Designing a minibinder against a pyridoxamine 5'-phosphate oxidase N-terminal domain

The target was a pyridoxamine 5'-phosphate oxidase N-terminal domain-containing protein from an Actinomycetes bacterium, and the sequence used may represent just one domain of it. The site was a surface of loops, short strand segments and helix, mixing hydrophobic side chains with polar and charged ones.

Target sequence: MVNKITNKMQNFINEQKNLAFVATHDEDGKNNVAPKSLLSIGEDRIMFGDLYMDQSAENLLANEHLTIAVIDSDRCTGYQFKGKAKIITKGQVFNTAKKRFEEIGFPEPIHAVELKVEEIFFFEQGPEEMIEAA

Starting binder, 87 residues: SRRLRRIKRSFYDFMEFARMLAMRLGDEGAEEFTKVTRKAGKKFKKAMEKGDEEKARKVFREYQKKYMKMMKKYRKKARKKKRRKRR

This is the structural model for those sequences.
């Protein structure tokens, strides 16, 4: 099981040329998938801001589990990051989200979401990548 | 309302998805996307605060048009650069 976000993974997330989606579920197991602008922070955290209280955020209030898929559609490669998330309404993580959204032209976020990564999987691809299982 | 929530979801999810694609257009394309998005986001937020569905839909439609024009423009530029490098 790989618990660290390597520098390669951090660069992959932070270059923001890749498709990124987050998956959550409610108490009944009903799934939601939504696109999010990600930022890797350190070796075990991924964050994003929310523009509004969407179904993903509502699900996280009842169920902290979050899975993120990040895909480079050109190379048919990517990662899944799984763990437990928190909604953050103030402090450094929230201020980072506000600064990020201003930089990319988004309205001010209502909060940030911070994922503590517990498991990492990646999609199998060409010969230059190794399969790492969690 | 339910209709306002659907419009809000559609606009912001489109904004997120469109950014992912726009970041692949190079620095000039990303900068143009940022400017277009900032203007659209401000107009959309004001329309939603007033509950003005017609205005919100109009802002969203105009944003989509500008986005599509921008993507077409920068895809042409990318093809021209590839041809020059091959020669």
């Amino acid at each position: 099981m790989v618990n660290k976000i390597t520098n390669k993974m951090q660069n992959f997330i932070n270059e923001q040329k890749n498709l990124a989606f987050v998956a959550t579920h409610d108490e009944d197991g009903k799934n939601n998938v939504a696109p999010k602008s990600l930022l890797s922070i350190g070796e075990d955290r991924i964050m994003f801001g929310d523009l509004y209280m969407d179904q993903s955020a509502e699900n996280l209030l009842a169920n902290e589990h979050l899975t993120i898929a990040v895909i480079d559609s050109d190379r048919c490669t990517g990662y899944q990051f799984k763990g437990k998330a928190k909604i953050i309404t103030k402090g450094q993580v929230f201020n980072t989200a506000k600064k990020r959204f201003e930089e990319i032209g988004f309205p001010e976020p209502i909060h940030a979401v911070e994922l503590k990564v517990e498991e990492i999987f990646f999609f199998e691809q060409g010969p230059e990548e190794m399969i790492e299982a969690a | 309302s339910r209709r306002l929530r659907r419009i809000k979801r559609s606009f912001y999810d489109f904004m997120e998805f469109a950014r992912m694609l726009a970041m692949r257009l190079g620095d000039e394309g990303a900068e143009e996307f940022t400017k277009v998005t900032r203007k659209a986001g401000k107009k959309f937020k004001k329309a939603m605060e007033k509950g003005d569905e017609e205005k919100a839909r109009k802002v969203f439609r105009e944003y989509q048009k500008k986005y599509m024009k921008m993507m077409k423009k920068y895809r042409k530029k990318a093809r021209k650069k590839k041809r020059r490098k091959r020669r």

The binder's first helix lay across target Phe21, Pro35 to Ser37, Leu51 and Tyr52. Its second helix met the stretch from target Glu102 to Phe106. All structures and binding effects here were predicted from computer models, and none was measured. Each step mutated the best binder so far, called the parent, and was compared with it.

1. K8N+M20R+R38H. Binder Lys8 had rested on target Tyr52, and Met20 on Leu19, Ala20, Pro35 and Lys36. Arg38, in the second helix, had formed a salt bridge with target Glu102. The combination was predicted to bind far worse and was dropped. Asn8 only grazed the tyrosine, and His38 lost the salt bridge. Arg20 hydrogen-bonded to the backbone of target Lys36 but gave up much of the methionine's packing, probably a poor exchange on a largely nonpolar patch.

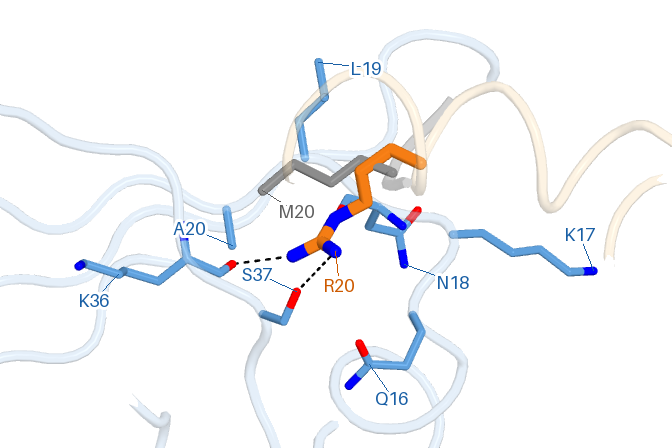
M20R beside target Leu19, Ala20 and Lys36, with the old side chain gray, the new one orange and the target's residues blue. Only one of the repeated predictions is pictured each time, with dashes for its possible hydrogen bonds; a bond that most other predictions lack is treated as absent in the text.

2. Y12F+E16A+R24M. In the first helix, Tyr12 had covered target Leu51 and Tyr52, Glu16 had hydrogen-bonded to the side chain and backbone of target Ser37, and Arg24 had paired with target Asp74. These mutations were predicted to impair binding severely. Phe12 kept its neighbors and added Pro107, but Ala16 and Met24 hardly reached the target, and the binder shifted. Losing polar anchors at separate points along the helix may have let it slide.

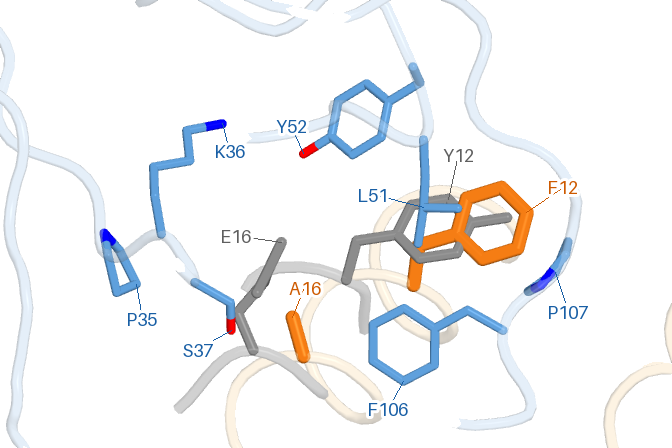
E16A and Y12F with target Pro35, Ser37, Leu51, Tyr52 and Phe106.

3. D13I+R38S. Binder Asp13 had sat against target Pro35, while Arg38 had engaged both Glu102 and Gly105. The pair was predicted to bind worse, so the parent stayed. Ile13 touched the same proline, whereas Ser38 lost Glu102 and only brushed Gly105. The missing salt bridge was the more visible cost, since serine has neither the reach nor the charge of arginine.

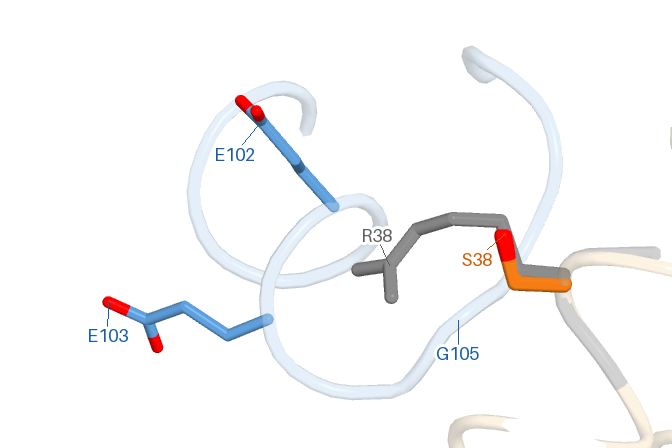
R38S near target Glu102, Glu103 and Gly105.

4. R24H+T37F. Binder Arg24 had lain along target Lys17 and paired with Asp74, and Thr37 had packed against target Phe106. This step was predicted to be very harmful. His24 made a hydrogen bond to Ser73 in place of the salt bridge. Phe37 did not stack on Phe106 and merely skimmed Gly105, which suggested that a large ring fitted poorly where the threonine had been.

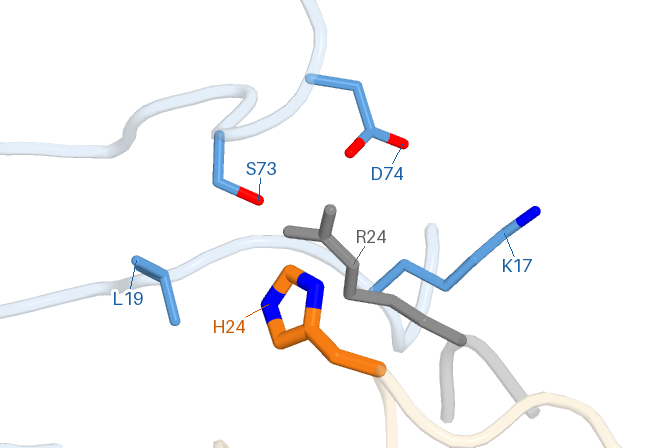
R24H with target Lys17, Ser73 and Asp74.

5. E16Q+R38M. Binder Glu16 had held target Ser37 while packing among Pro35, Lys36 and Phe106, and Arg38 had bonded to Glu102. Although both replacements roughly preserved size, the design was predicted to bind far worse. Gln16 kept the hydrogen bonds to the serine but lost Lys36, and Met38 retained only packing on Gly105. Charge probably mattered at one or both positions; a carboxylate generally accepts stronger hydrogen bonds than an amide.

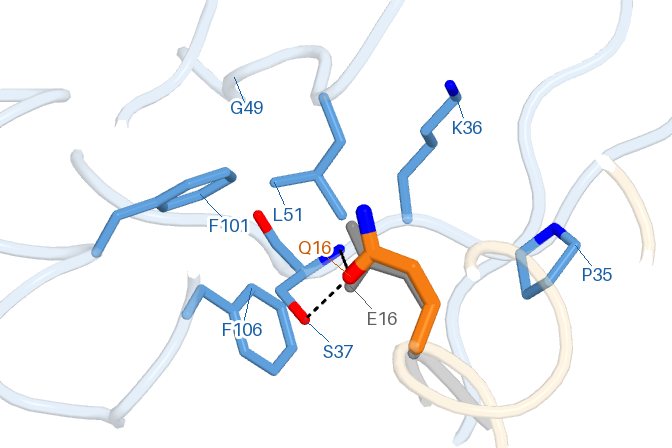
E16Q among target Pro35, Lys36, Ser37 and Phe106.

6. D13L+M23Q+T34N. Binder Asp13 had touched target Pro35, Met23 had spanned target Gln16 and Lys17, and Thr34 had leaned on Ile104. Together the mutations were predicted to impair binding greatly. Leu13 stayed on the proline, Gln23 lost Lys17, and Asn34 kept Ile104 while adding a hydrogen bond to the Glu103 backbone. Such modest contact changes did not explain so large a setback.

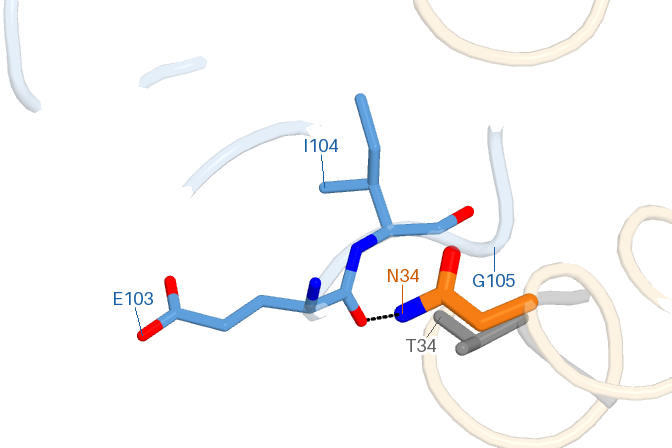
T34N beside target Glu103, Ile104 and Gly105.

7. R9Q+K45Q. Binder Arg9 had packed against target Tyr52, and Lys45, in the second helix, had made no lasting contact. The pair was predicted to improve binding and became the parent. Gln9 scarcely touched the tyrosine, but Gln45 settled on target Pro107, and binder Met15 now reached Leu51. The added packing may have helped, as may removing positive charge from a very basic binder. Neither mutation was tested alone.

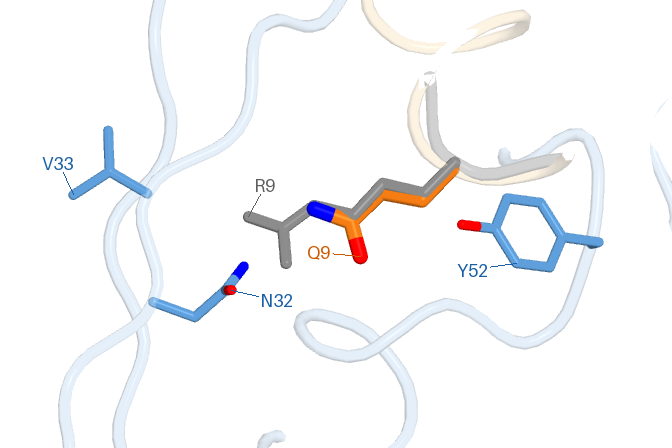
R9Q with target Asn32, Val33 and Tyr52.

8. M15S+R24Q+T37Y. Binder Met15 had bridged target Leu51, Phe106 and Pro107, Arg24 had paired with Asp74, and Thr37 had touched Phe106. The variant was predicted to bind far worse than the new parent. Ser15 left the hydrophobic patch almost uncovered, and Gln24 kept a hydrogen bond to the Lys17 backbone without the salt bridge. Tyr37 spread over target Gly105 to Pro107, but binder Thr34 and Gln45 lost their packing, as though the ring had displaced the second helix.

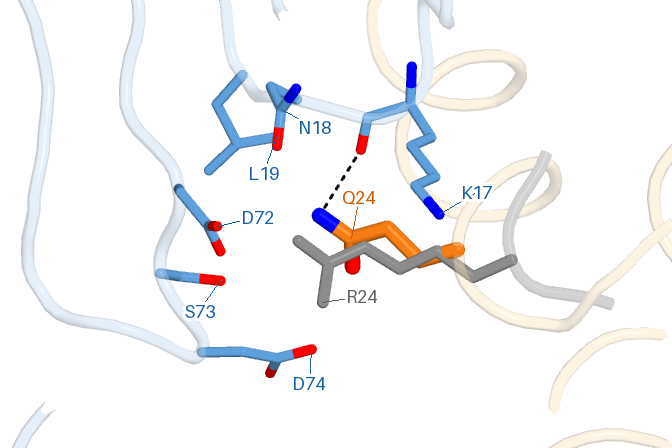
R24Q near target Lys17, Ser73 and Asp74.

9. Y12S+M15L+M48V. Binder Tyr12 had covered target Leu51 and Tyr52, Met15 had touched Leu51, Phe106 and Pro107, and Met48 had had no stable partner. This set was predicted to bind better, and all three mutations were carried forward. Ser12 kept only Leu51, Leu15 kept only Phe106, and Val48 grazed Tyr52. Meanwhile binder Gln9 gained contact with target Asp54 and a hydrogen bond to the Gln55 backbone. Less bulk may have let this end of the helix seat differently, though no single mutation could be credited.

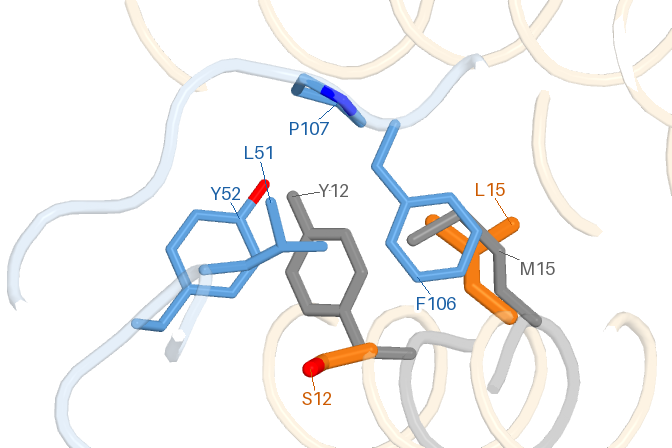
M15L and Y12S with target Leu51, Tyr52, Phe106 and Pro107.

10. R5Q+K8R+R19H. Binder Arg5 had brushed target Glu58, and Lys8 had rested on Tyr52. Arg19 had hydrogen-bonded to target Gln16 and Ser37 and packed on Ile104 and Phe106, close to the like charge of Arg100. The changes were predicted to be harmless but no improvement, so the parent was retained. Gln5 lost contact and Arg8 stayed on the tyrosine. His19 kept the Ser37 bond and the hydrophobic packing, and relief from charge repulsion perhaps offset its lost bonds to Gln16.

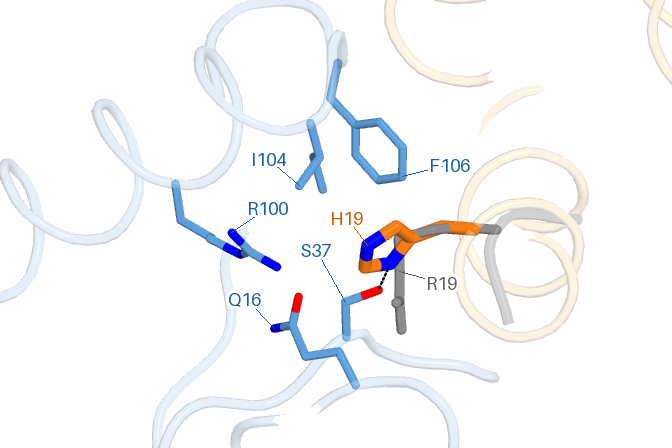
R19H among target Gln16, Ser37, Arg100, Ile104 and Phe106.

11. S12Y+F17L+R19S. Binder Ser12 had touched target Leu51, Phe17 had lain on Phe21 and Pro35, and Arg19 had reached Gln16, Ser37, Ile104 and Phe106. This step was predicted to impair binding. Tyr12 regained Tyr52, but binder Gln9 lost Asp54 and Gln55, consistent with a trade-off between those positions. Leu17 kept both partners. Ser19 touched only Phe106 and, unlike histidine, seemed too short to bridge this part of the site.

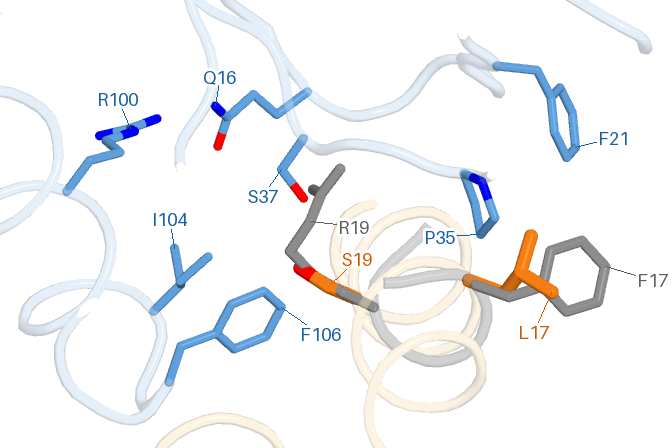
R19S and F17L with target Gln16, Phe21, Pro35, Ser37 and Phe106.

12. M20F+T34A. Binder Met20 had nestled among target Leu19, Ala20, Pro35 and Lys36, and Thr34 had touched Ile104. Binding was predicted to be essentially unchanged, and the parent stayed. Phe20 moved toward target Lys17 and Asn18 while keeping Leu19, and Ala34 still met the isoleucine. Position 20 apparently tolerated another large hydrophobic residue, and the hydroxyl at 34 looked dispensable.

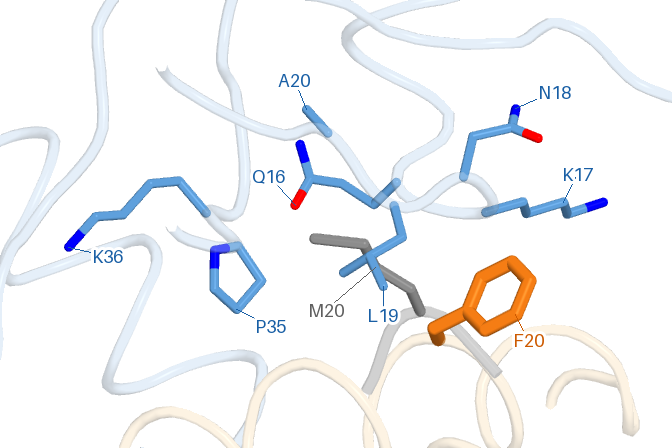
M20F beside target Lys17, Asn18, Leu19 and Pro35.

13. Q9R+L15M. Binder Gln9 had engaged target Asp54 and the Gln55 backbone, and Leu15 had packed on Phe106. Restoring the starting residues was predicted to be neutral for binding and was not adopted. Arg9 found a hydrogen bond to target Asn32 and lay against Gln55, while Met15 recovered Pro107. This hinted that the earlier gains owed more to positions 12, 45 or 48, although the reversions could have offset each other.

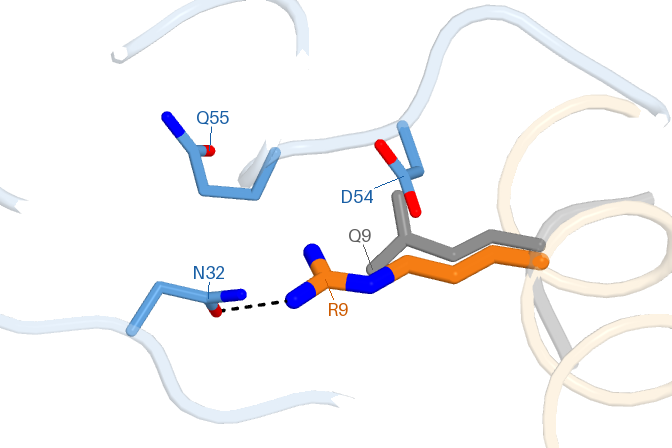
Q9R with target Asn32, Asp54 and Gln55.

14. R5M+L15G+V48I. Binder Arg5 and Val48 had made only glancing contact with target Glu58 and Tyr52, respectively, whereas Leu15 had packed on Phe106. The design was predicted to bind worse. Met5 and Ile48 remained peripheral, Gly15 hardly met the phenylalanine, and binder Gln45 lost Tyr52 and Pro107. Glycine was the likeliest cause, since it both removes a hydrophobic side chain and tends to destabilize a helix.

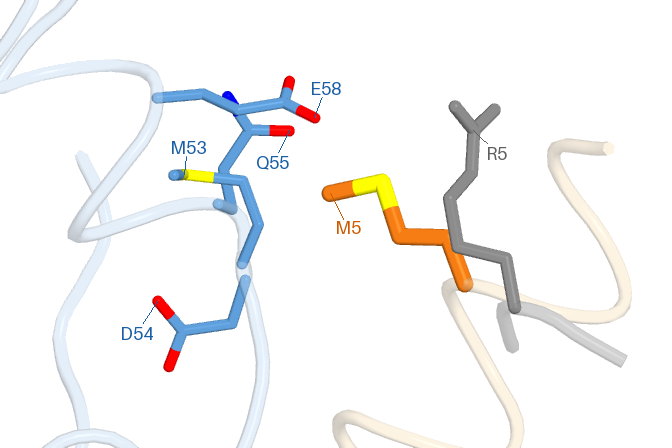
R5M near target Met53, Gln55 and Glu58.

15. Q9S+E16S+V48Y. Binder Gln9 had contacted target Asp54 and Gln55, Glu16 had bonded to Ser37, and Val48 had skimmed Tyr52. These mutations were predicted to be strongly harmful. Ser9 switched to a hydrogen bond with Tyr52, and Tyr48 found no consistent partner. Ser16 touched only Pro35, so a short polar side chain apparently could not stand in for the glutamate.

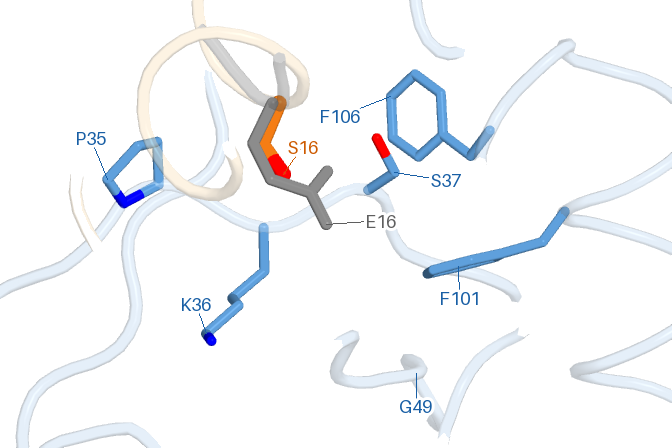
E16S with target Pro35, Lys36, Ser37 and Phe106.

16. M20D+R38Q. Binder Met20 had covered the patch around target Ala20 and Pro35, and Arg38 had paired with Glu102. The pair was predicted to impair binding. Asp20 kept only Leu19, putting a charge where hydrophobic bulk had been. Gln38 preserved the bonds to the Glu102 and Gly105 backbones but not the salt bridge, a loss shared by every replacement at that position.

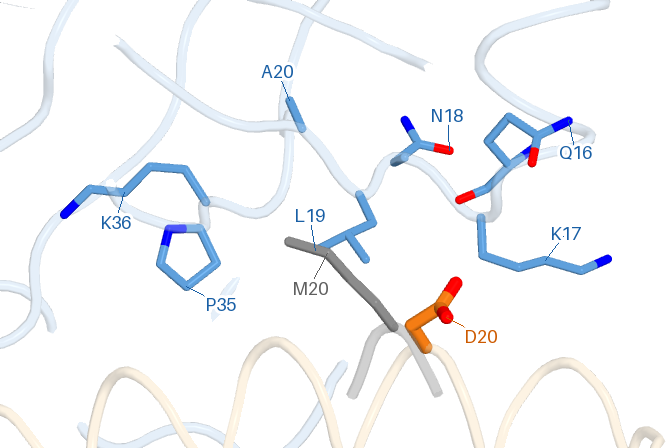
M20D beside target Leu19, Ala20, Pro35 and Lys36.

17. S12L+E16W+T34H. Binder Ser12 had touched target Leu51, Glu16 had held Ser37, and Thr34 had rested on Ile104. The variant was predicted to bind far worse. Its placement on the target was too uncertain for contacts to be read. Forcing a tryptophan into the glutamate's polar position was a plausible cause, but all three side chains had grown.

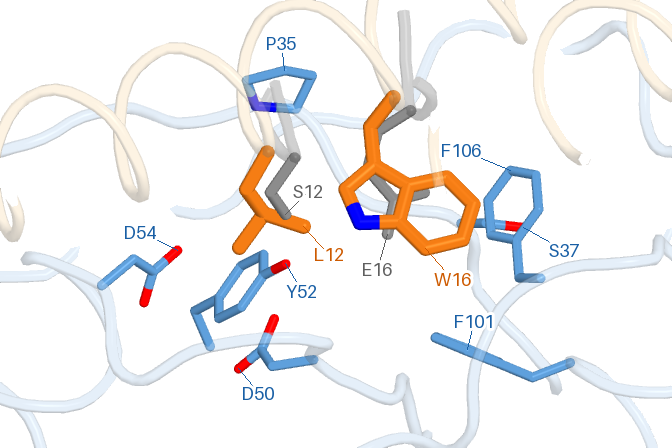
E16W and S12L with target Pro35, Ser37, Tyr52 and Phe106.

18. L15F+E16L. These first-helix neighbors had both packed on target Phe106, with Glu16 also bonding to Ser37. The change was predicted to impair binding sharply. Phe15 stayed on Phe106, and Leu16 covered much the same surface as the glutamate, but neither it nor binder Arg19 hydrogen-bonded to Ser37. Packing alone seemed unable to compensate for leaving the serine without these partners.

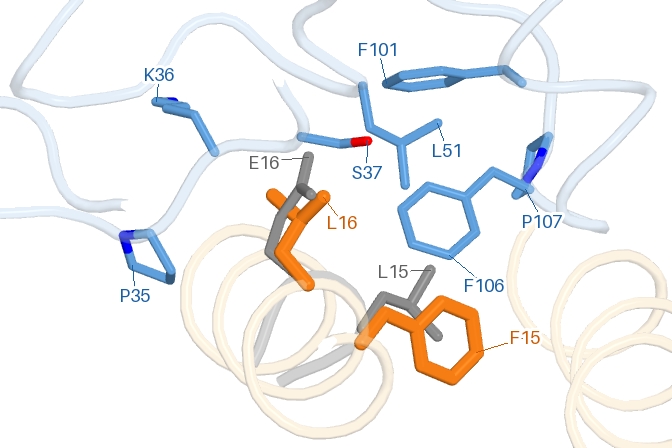
E16L and L15F among target Pro35, Lys36, Ser37 and Phe106.

19. L15K+E16M. Binder Leu15 had lain against target Phe106, and Glu16 had joined that contact to its bonds with Ser37. This pair was predicted to bind far worse and was discarded. Lys15 still touched Phe106, and Met16 added Phe101, yet both the position 16 and Arg19 bonds to Ser37 disappeared. The glutamate may have helped to position the arginine as well as binding the target itself.

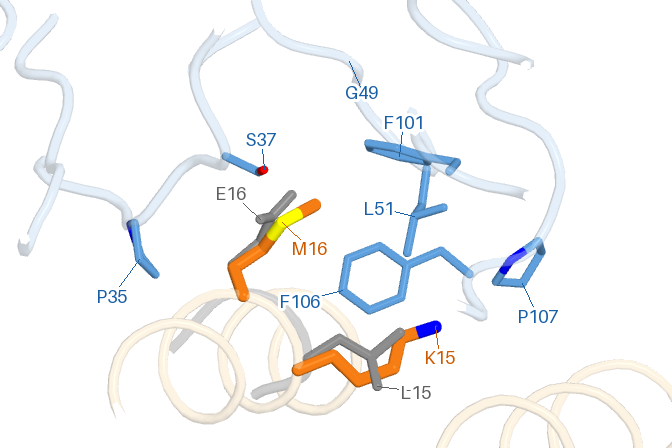
E16M and L15K with target Pro35, Ser37, Phe101 and Phe106.

The best design came from step 9 and carried R9Q+Y12S+M15L+K45Q+M48V. It was predicted to bind far better than the starting binder, with a confidently modelled interface.

Final binder: SRRLRRIKQSFSDFLEFARMLAMRLGDEGAEEFTKVTRKAGKKFQKAVEKGDEEKARKVFREYQKKYMKMMKKYRKKARKKKRRKRR

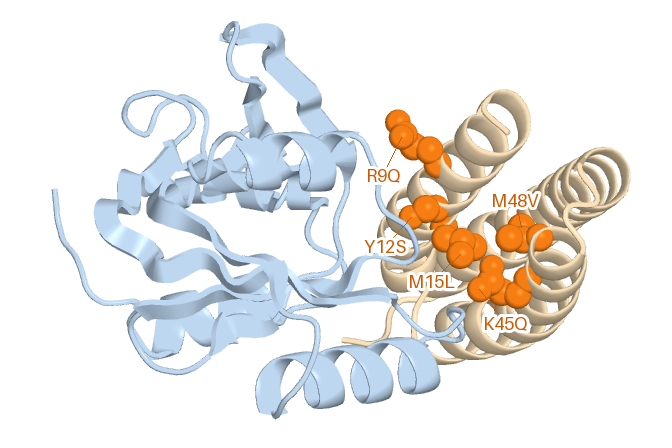
The final complex, with the target pale blue, the binder pale orange and the side chains that differ from the start shown as orange spheres.

The predictions favored a binder with charged anchors surrounded by hydrophobic packing. Binder Glu16 hydrogen-bonded to target Ser37, Arg24 paired with target Asp74, and Arg38 paired with target Glu102. Every design that replaced one of these was predicted to bind worse, although always with other mutations present.

Around those anchors, the models favored leucine or methionine at binder position 15 against target Phe106, and methionine or phenylalanine at 20 near target Leu19. Position 19 suited arginine or histidine, able to reach both Ser37 and Ile104. Small residues served at 34 and 37, and Phe17 covered target Phe21 and Pro35. Near target Leu51, Tyr52 and Pro107, the favored combination was Ser12, Gln45 and Val48, with glutamine or arginine at 9.

The predictions argued against neutralizing the anchors, placing a charge at 20, shrinking 15 or 19 to a very small residue, and crowding 37 with an aromatic ring.